Target sequence, small ribosomal subunit protein bS6 from Verrucomicrobiota: MNKKYQTTFILDTRGYNEPVETLVEKLKGVIESAGCQIEACENLGQKTFARATDRNFPAGIYVKFDYEGPANSASIIREKLRLDRTVDRFIVIAK

Starting binder, an 87-residue minibinder: SEQEEEERRDRANAVFLPFVEEEAMNAVRELIAAGKSPAEIEAVIENLLNQVREIAREKRSRKFMRDLRRLARRVRRRVRRALAALA

Predicted complex (target, then binder):
């Protein structure tokens, strides 16, 4: 059965030469390819990390998605993004 | 190099835990606003902490596991206080 999820991605755009919106569209595609329906997408912009220890990466771009999908969607999304260096961190909150 | 990747991984983990706490507390506030019960909210937070614990085990870092345990205790305390304020 479908579940409701919320995921916040922290993006590392150091060396990314396209508009951030291109990366956001890629993330939409990854979520949809996992069998999910996106309900909301919010670009929260650049935020300074509260405990940044890397002086060369003090801030990242936060993008939040609300979506609905099957129980295995989190594992599919993680596998599809495993080697993507523009996605620094994310967690999947199942509501 | 392997040394550079390990150092990058350690720094990324230091960023990850404060991010988890921020997202957990944001989720708690949203679930309260949506009228979810304390039990439902606690279940969401425990599921999130379990996800982070599995990520931490894959890293095989004693420091990361220790920091995660401290974070988990702090998050649980904050959640309990937020739910108690509703009573």
């Amino acid at each position: 059965m479908n579940k409701k999820y919320q995921t916040t991605f922290i993006l590392d755009t150091r060396g990314y030469n396209e508009p951030v919106e291109t990366l956001v569209e890629k993330l939409k595609g990854v979520i949809e390819s996992a069998g999910c329906q996106i309900e909301a997408c919010e670009n929260l912009g650049q935020k300074t990390f509260a405990r940044a220890t890397d002086r060369n990466f003090p801030a990242g771009i936060y993008v939040k998605f609300d979506y609905e999908g099957p129980a295995n969607s989190a594992s599919i999304i993680r596998e599809k993004l495993r080697l993507d260096r523009t996605v620094d961190r994310f967690i999947v909150i199942a509501k | 190099s392997e040394q550079e990747e390990e150092e990058r991984r350690d720094r990324a983990n230091a960023v990850f835990l404060p991010f988890v706490e921020e997202e957990a507390m944001n989720a708690v506030r949203e679930l309260i606003a949506a009228g979810k019960s304390p039990a439902e909210i606690e279940a969401v937070i425990e599921n999130l902490l379990n996800q982070v614990r599995e990520i931490a085990r894959e890293k095989r870092s004693r420091k990361f596991m220790r920091d995660l345990r401290r974070l988990a205790r702090r998050v649980r305390r904050r959640v309990r206080r937020a739910l108690a304020a509703l009573a």

The site lay mainly on the target's β-strands, where T8, I10, Y62, I91 and I93 offered a largely nonpolar surface bordered by the basic K47, K64, R78, R89 and K95. The binder's first helix ran across it, presenting F16, F19, E23 and E30, while its second contributed L48 and Q51. All structures here were predicted, and the effect of each replacement was inferred from those models rather than measured.

## Trial 1

After N13→Y/L48→Y, the binder was predicted to hold the target far more loosely than the parent sequence (the best design so far, here the starting one). The binder's N13 had made no lasting contact, whereas its L48 had rested on target I91 and I93. The variant could not be placed reliably. Tyrosine may have been too bulky for the leucine's space, though the two replacements were not separated.

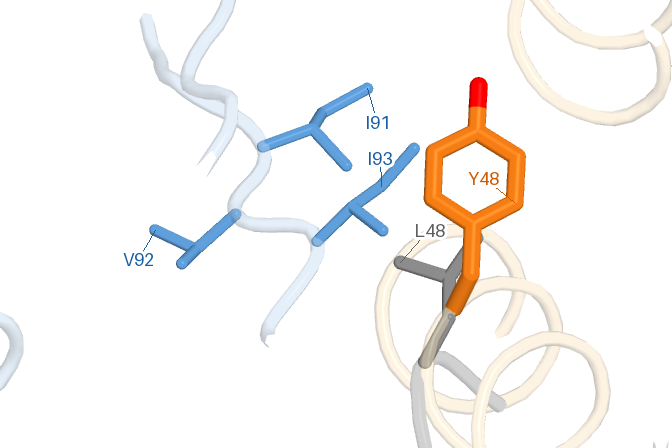
L48→Y beside target I91, V92 and I93, with the old side chain gray, the new one orange and target residues blue. Each close-up shows one of several predicted models, with close polar atoms joined by dashes; the discussion ignores those that don't recur across predictions.

## Trial 2

Carrying R8→Y/R11→Y, the binder was expected to bind much as before. In the first helix, Y11 exchanged the arginine's contact with target T53 for target F49, D54 and F57, and the previously free position 8 grazed target R89. Aromatic neighbours generally suit tyrosine, but these brought no evident gain, and the pair was not kept.

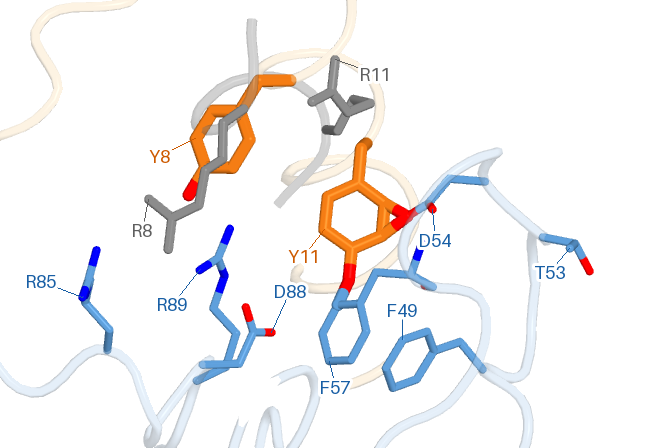
R8→Y/R11→Y near target F49, T53, D54, F57 and R89.

## Trial 3

Had E5→P/A12→P been adopted, it would only have matched the parent sequence in predicted binding. Binder position 5 stayed clear of the target, while position 12 went from a backbone hydrogen bond with target R89 to a faint touch. Proline usually strains a helix, but the model tolerated it at these early positions.

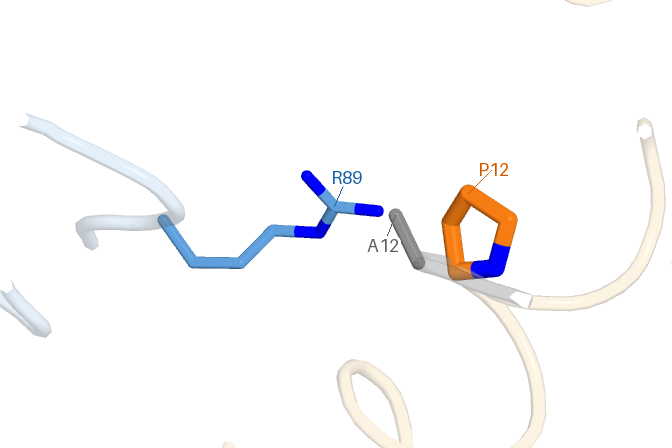
A12→P next to target R89.

## Trial 4

After F16→I/E23→Q, the modelled hold was about as tight as that of the parent sequence, which stayed in place. The binder's F16 had lain against target R89 and I91, and the smaller isoleucine only brushed R89. Binder Q23 kept the glutamate's hydrogen bond to target T8 but lost target I91. The neutral amide apparently served that bond as well as the acid had.

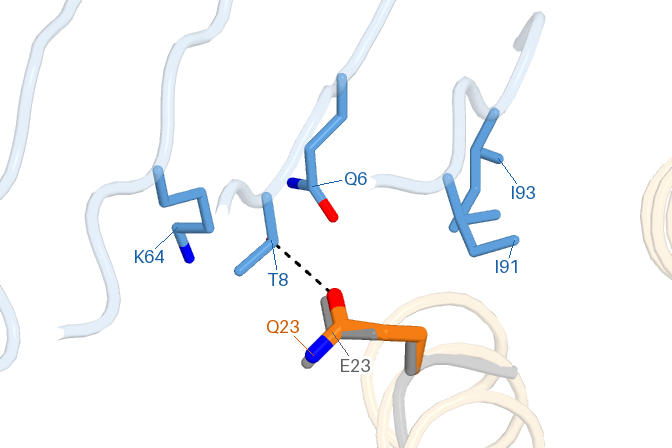
E23→Q among target Q6, T8, K64, I91 and I93.

## Trial 5

With F16→A/E30→Q, the binder was predicted to bind far less readily, and the pair was dropped. No dependable pose emerged. Alanine removed the ring that had covered target R89 and I91, and glutamine removed the charge with which binder E30 had paired with target K64 and K95. Either loss, or both, could have been responsible.

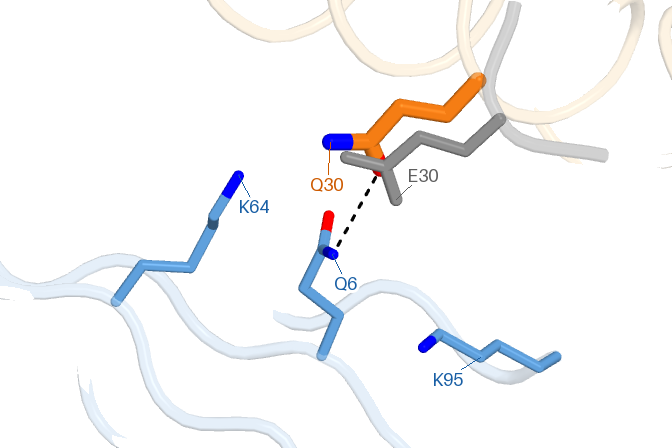
E30→Q near target Q6, K64 and K95.

## Trial 6

Against F16→I/F19→L, the parent sequence remained much the better predicted binder. The binder's F19 had sat at the centre of the site, on target T8, I10, Y62, R89, F90 and I91, and the variant's position was uncertain. Since F16→I had been tolerated in trial 4, suspicion fell on losing the ring at 19, or on shrinking both neighbouring aromatics at once.

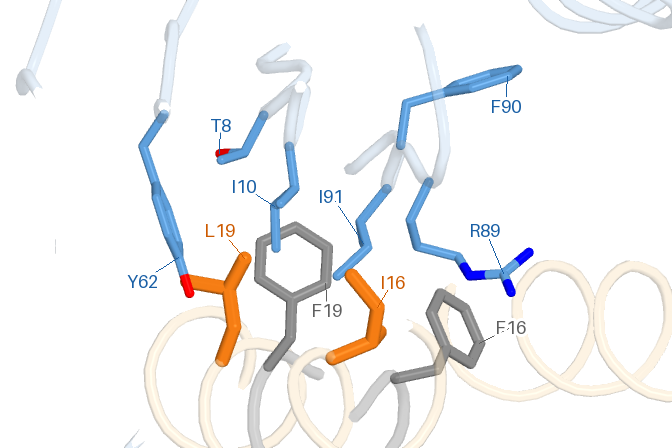
F16→I/F19→L over target T8, I10, Y62, R89, F90 and I91.

## Trial 7

After F16→Y/L48→Y, the computed hold was far looser than that of the parent sequence, with no trustworthy pose. Both original side chains had leaned on target I91, and both replacements added size and a hydroxyl near that nonpolar patch. L48→Y was shared with trial 1, making it the likelier cause, although it was never tried alone.

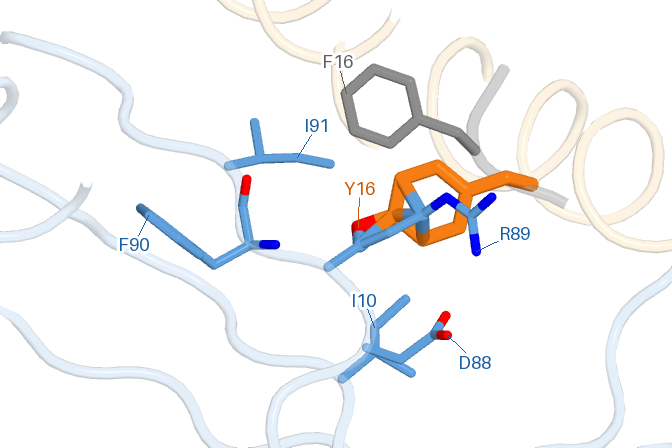
F16→Y near target I10, D88, R89, F90 and I91.

## Trial 8

Carrying A27→Y/E30→R, the binder was predicted to bind far more readily, and it became the parent sequence. Binder Y27 extended the alanine's contact with target I93 to target K95. Binder R30 gave up the glutamate's hydrogen bond to target Q6 and salt bridges to target K64 and K95, and sat near the like charge of K95. That local chemistry did not explain the gain.

The pose also shifted. Binder E5 formed a salt bridge with target R14, binder R8 came against the same residue, and binder F19 left target I10, F90 and I91. The new seating may have mattered more than either side chain's own contacts.

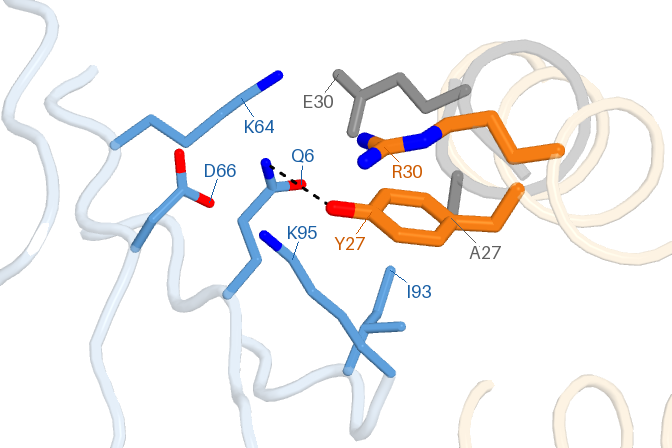
A27→Y/E30→R near target Q6, K64, I93 and K95.

## Trial 9

Had R8→E/Q51→G gone ahead, it would have replaced the parent sequence with a far weaker predicted binder. The model found no reliable placement. Binder R8 had lain against target R14, where an acid might seem the better partner. Binder Q51 had rested on target V92 and hydrogen-bonded to its backbone. Glycine removed that side chain and tends to loosen helices, a plausible but unisolated cause.

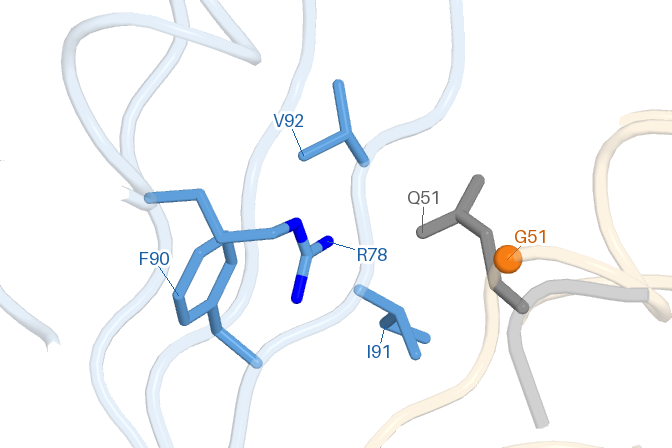
Q51→G, with the variant laid onto the earlier design's pose, beside target R78, F90, I91 and V92.

## Trial 10

After E23→K/K59→H, the binder was expected to hold on about as tightly as the parent sequence, which was retained. Binder position 23 traded a salt bridge with target K64 for a hydrogen bond to target Q6 and contact with target I93. Binder H59 lost the lysine's bonds to target D88, but also its unfavourable closeness in charge to target R89, which it only skimmed. Binder Q51 gained a hydrogen bond to target R78, so gains and losses may have cancelled.

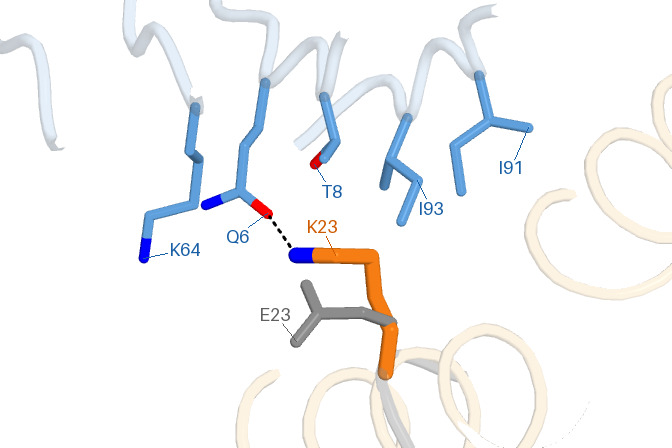
E23→K among target Q6, T8, K64, I91 and I93.

## Trial 11

With F16→T/F64→W, the binder was predicted to bind far less readily, and the pair was discarded. The binder's F16 had covered target I10, R89 and I91, while its F64, in the third helix, had hardly reached target R89. No convincing pose remained. Threonine was probably too small and polar for that patch, as alanine may have been too small earlier, but tryptophan could also have disturbed the binder's fold.

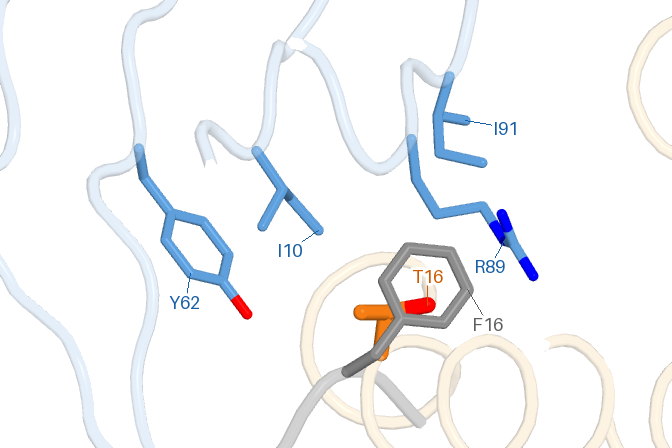
F16→T facing target I10, Y62, R89 and I91.

## Trial 12

R9→E/Y27→A outperformed the parent sequence in predicted binding and took its place. Binder R9 had made no stable contact, whereas E9 formed a salt bridge with target R89, despite lying near target D88. Back at alanine, binder position 27 lost target K95 and only brushed target I93. Binder L31 now rested on K95, and binder Q51 hydrogen-bonded to target R78. The new charge pair may have helped, though it was not isolated, and the tyrosine from trial 8 was evidently dispensable here.

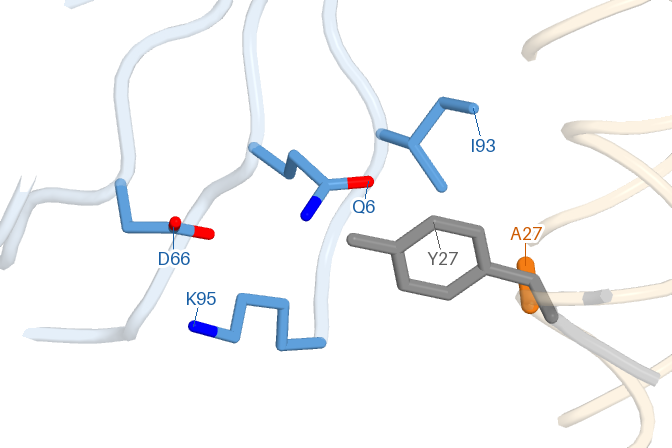
Y27→A near target Q6, D66, I93 and K95.

## Trial 13

After A27→S/L31→F, the modelled hold was about as tight as that of the parent sequence, so neither was carried forward. Binder S27 grazed target A94 as well as I93, and binder F31 added target A94 to the leucine's contact with target K95. Extra coverage at this end of the strand seemed to count for little.

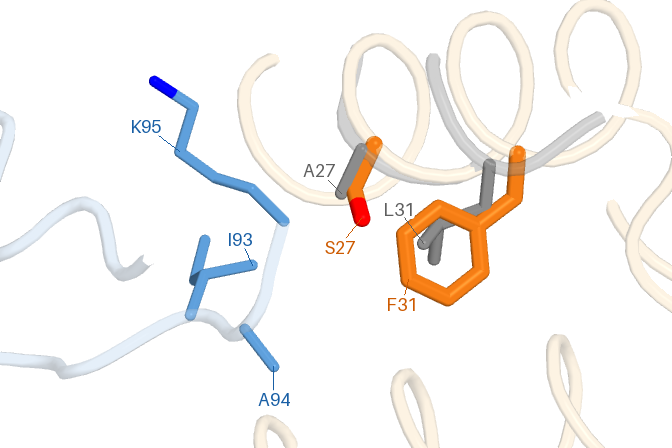
A27→S/L31→F along target I93, A94 and K95.

## Trial 14

Carrying E5→R/N47→L, the binder was expected to bind as before, and the parent sequence stood. Binder position 5 lost its salt bridge with target R14, and binder position 47 lost a light touch on target V92. Neither new side chain engaged the target, suggesting that both contacts were peripheral.

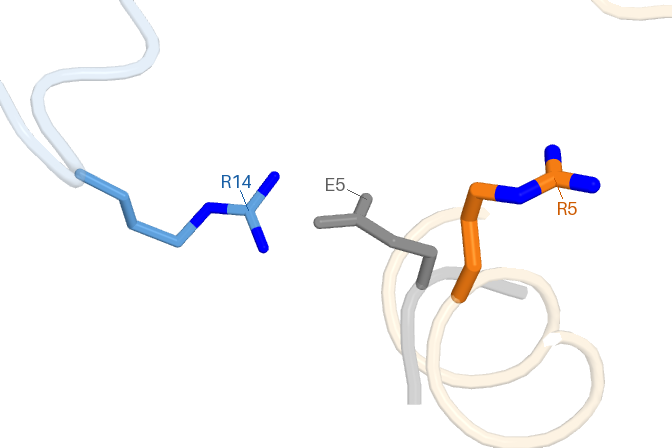
E5→R near target R14.

## Trial 15

Had E2→P/F19→Y been adopted, it would have roughly equalled the parent sequence in predicted binding. Binder position 2 remained off the interface. Binder Y19 kept the phenylalanine's contacts with target T8, L44, K47 and Y62 and added a hydrogen bond to T8, while the backbone of binder F16 gained one to Y62. Keeping the ring apparently preserved the fit, but the added bonds gave no clear advantage.

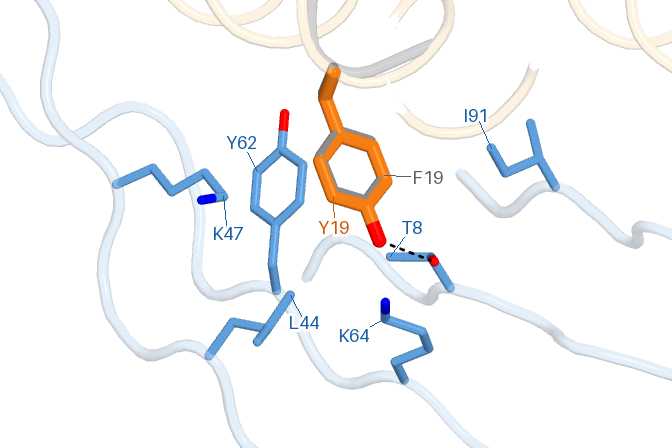
F19→Y among target T8, L44, K47 and Y62.

## Trial 16

After F19→Y/E23→Q, the computed hold again resembled that of the parent sequence, which was kept. Binder Y19 made the same contacts as in trial 15. Binder Q23 lost the salt bridge with target K64 and only skimmed target Q6, K64 and I93. The bridge between binder E9 and target R89 also disappeared, casting doubt on how much it contributed.

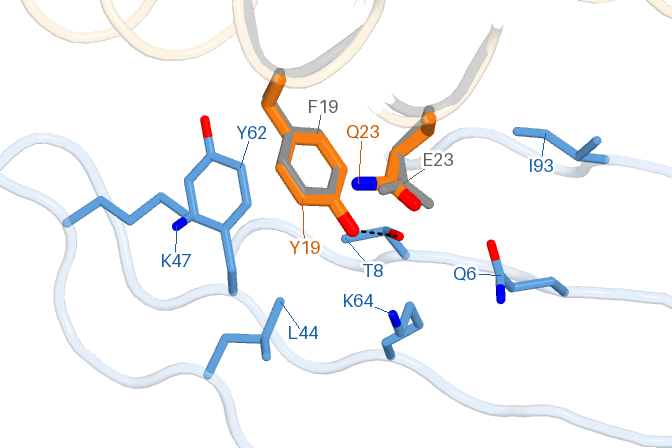
F19→Y/E23→Q near target Q6, T8, L44, K47, Y62, K64 and I93.

## Trial 17

With L31→F/K36→E, predicted binding was essentially unchanged, and the pair was not kept. Binder F31 again reached target A94 as well as K95. In the binder's loop, K36 had only grazed target K95, and E36 made no lasting contact despite its complementary charge. The bridge from binder E9 to target R89 was once more absent, at no evident cost.

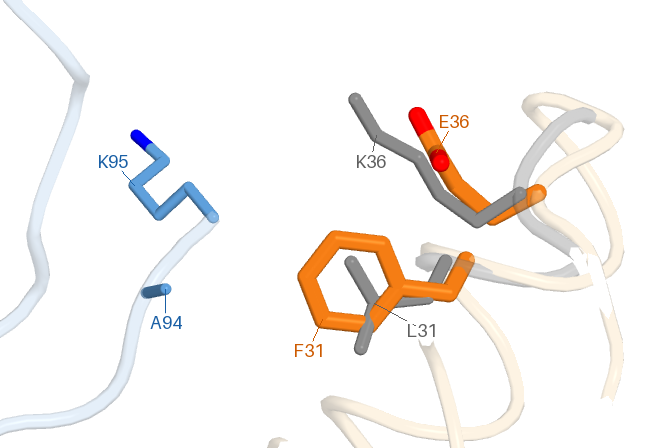
L31→F/K36→E beside target A94 and K95.

## The final design

The best design came from trial 12 and differed from the start only by R9→E/E30→R. It had a confidently modelled interface and was predicted to bind far better than the start.

Final sequence: SEQEEEEREDRANAVFLPFVEEEAMNAVRRLIAAGKSPAEIEAVIENLLNQVREIAREKRSRKFMRDLRRLARRVRRRVRRALAALA

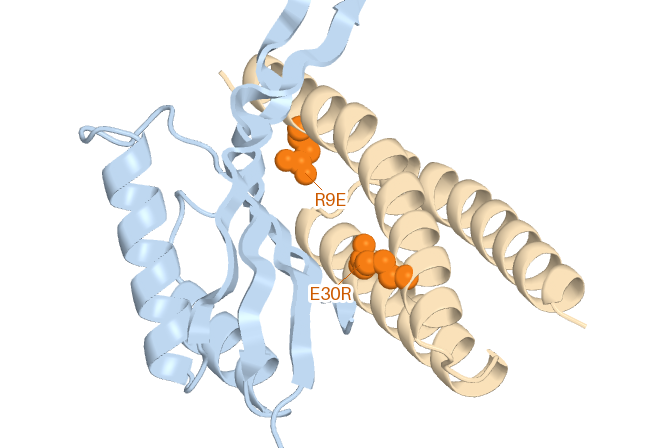
The final complex, with the target pale blue, the binder pale orange and the side chains that differ from the start as orange spheres.

## What the target wanted

The predictions favored a hydrophobic centre on the binder: an aromatic ring, F or Y, at 19 against target T8, L44, K47 and Y62; a sizeable nonpolar side chain at 16 over target I10, R89 and I91; and leucine at 48 on target I91 and I93. Binder Q51 added hydrogen bonds to target R78 and the V92 backbone, while binder R11, A14 and V15 covered target F49.

At the rim, the favored design carried binder E9 near target R89, and R30, whose role no steady contact explained. Individual salt bridges from binder positions 5, 9, 23 and 59 appeared expendable, and positions 27 and 31 accepted varied side chains. The predictions argued against tyrosine at binder position 48, alanine or threonine at 16, leucine at 19 and glycine at 51, with the caution that each was tried only alongside another replacement.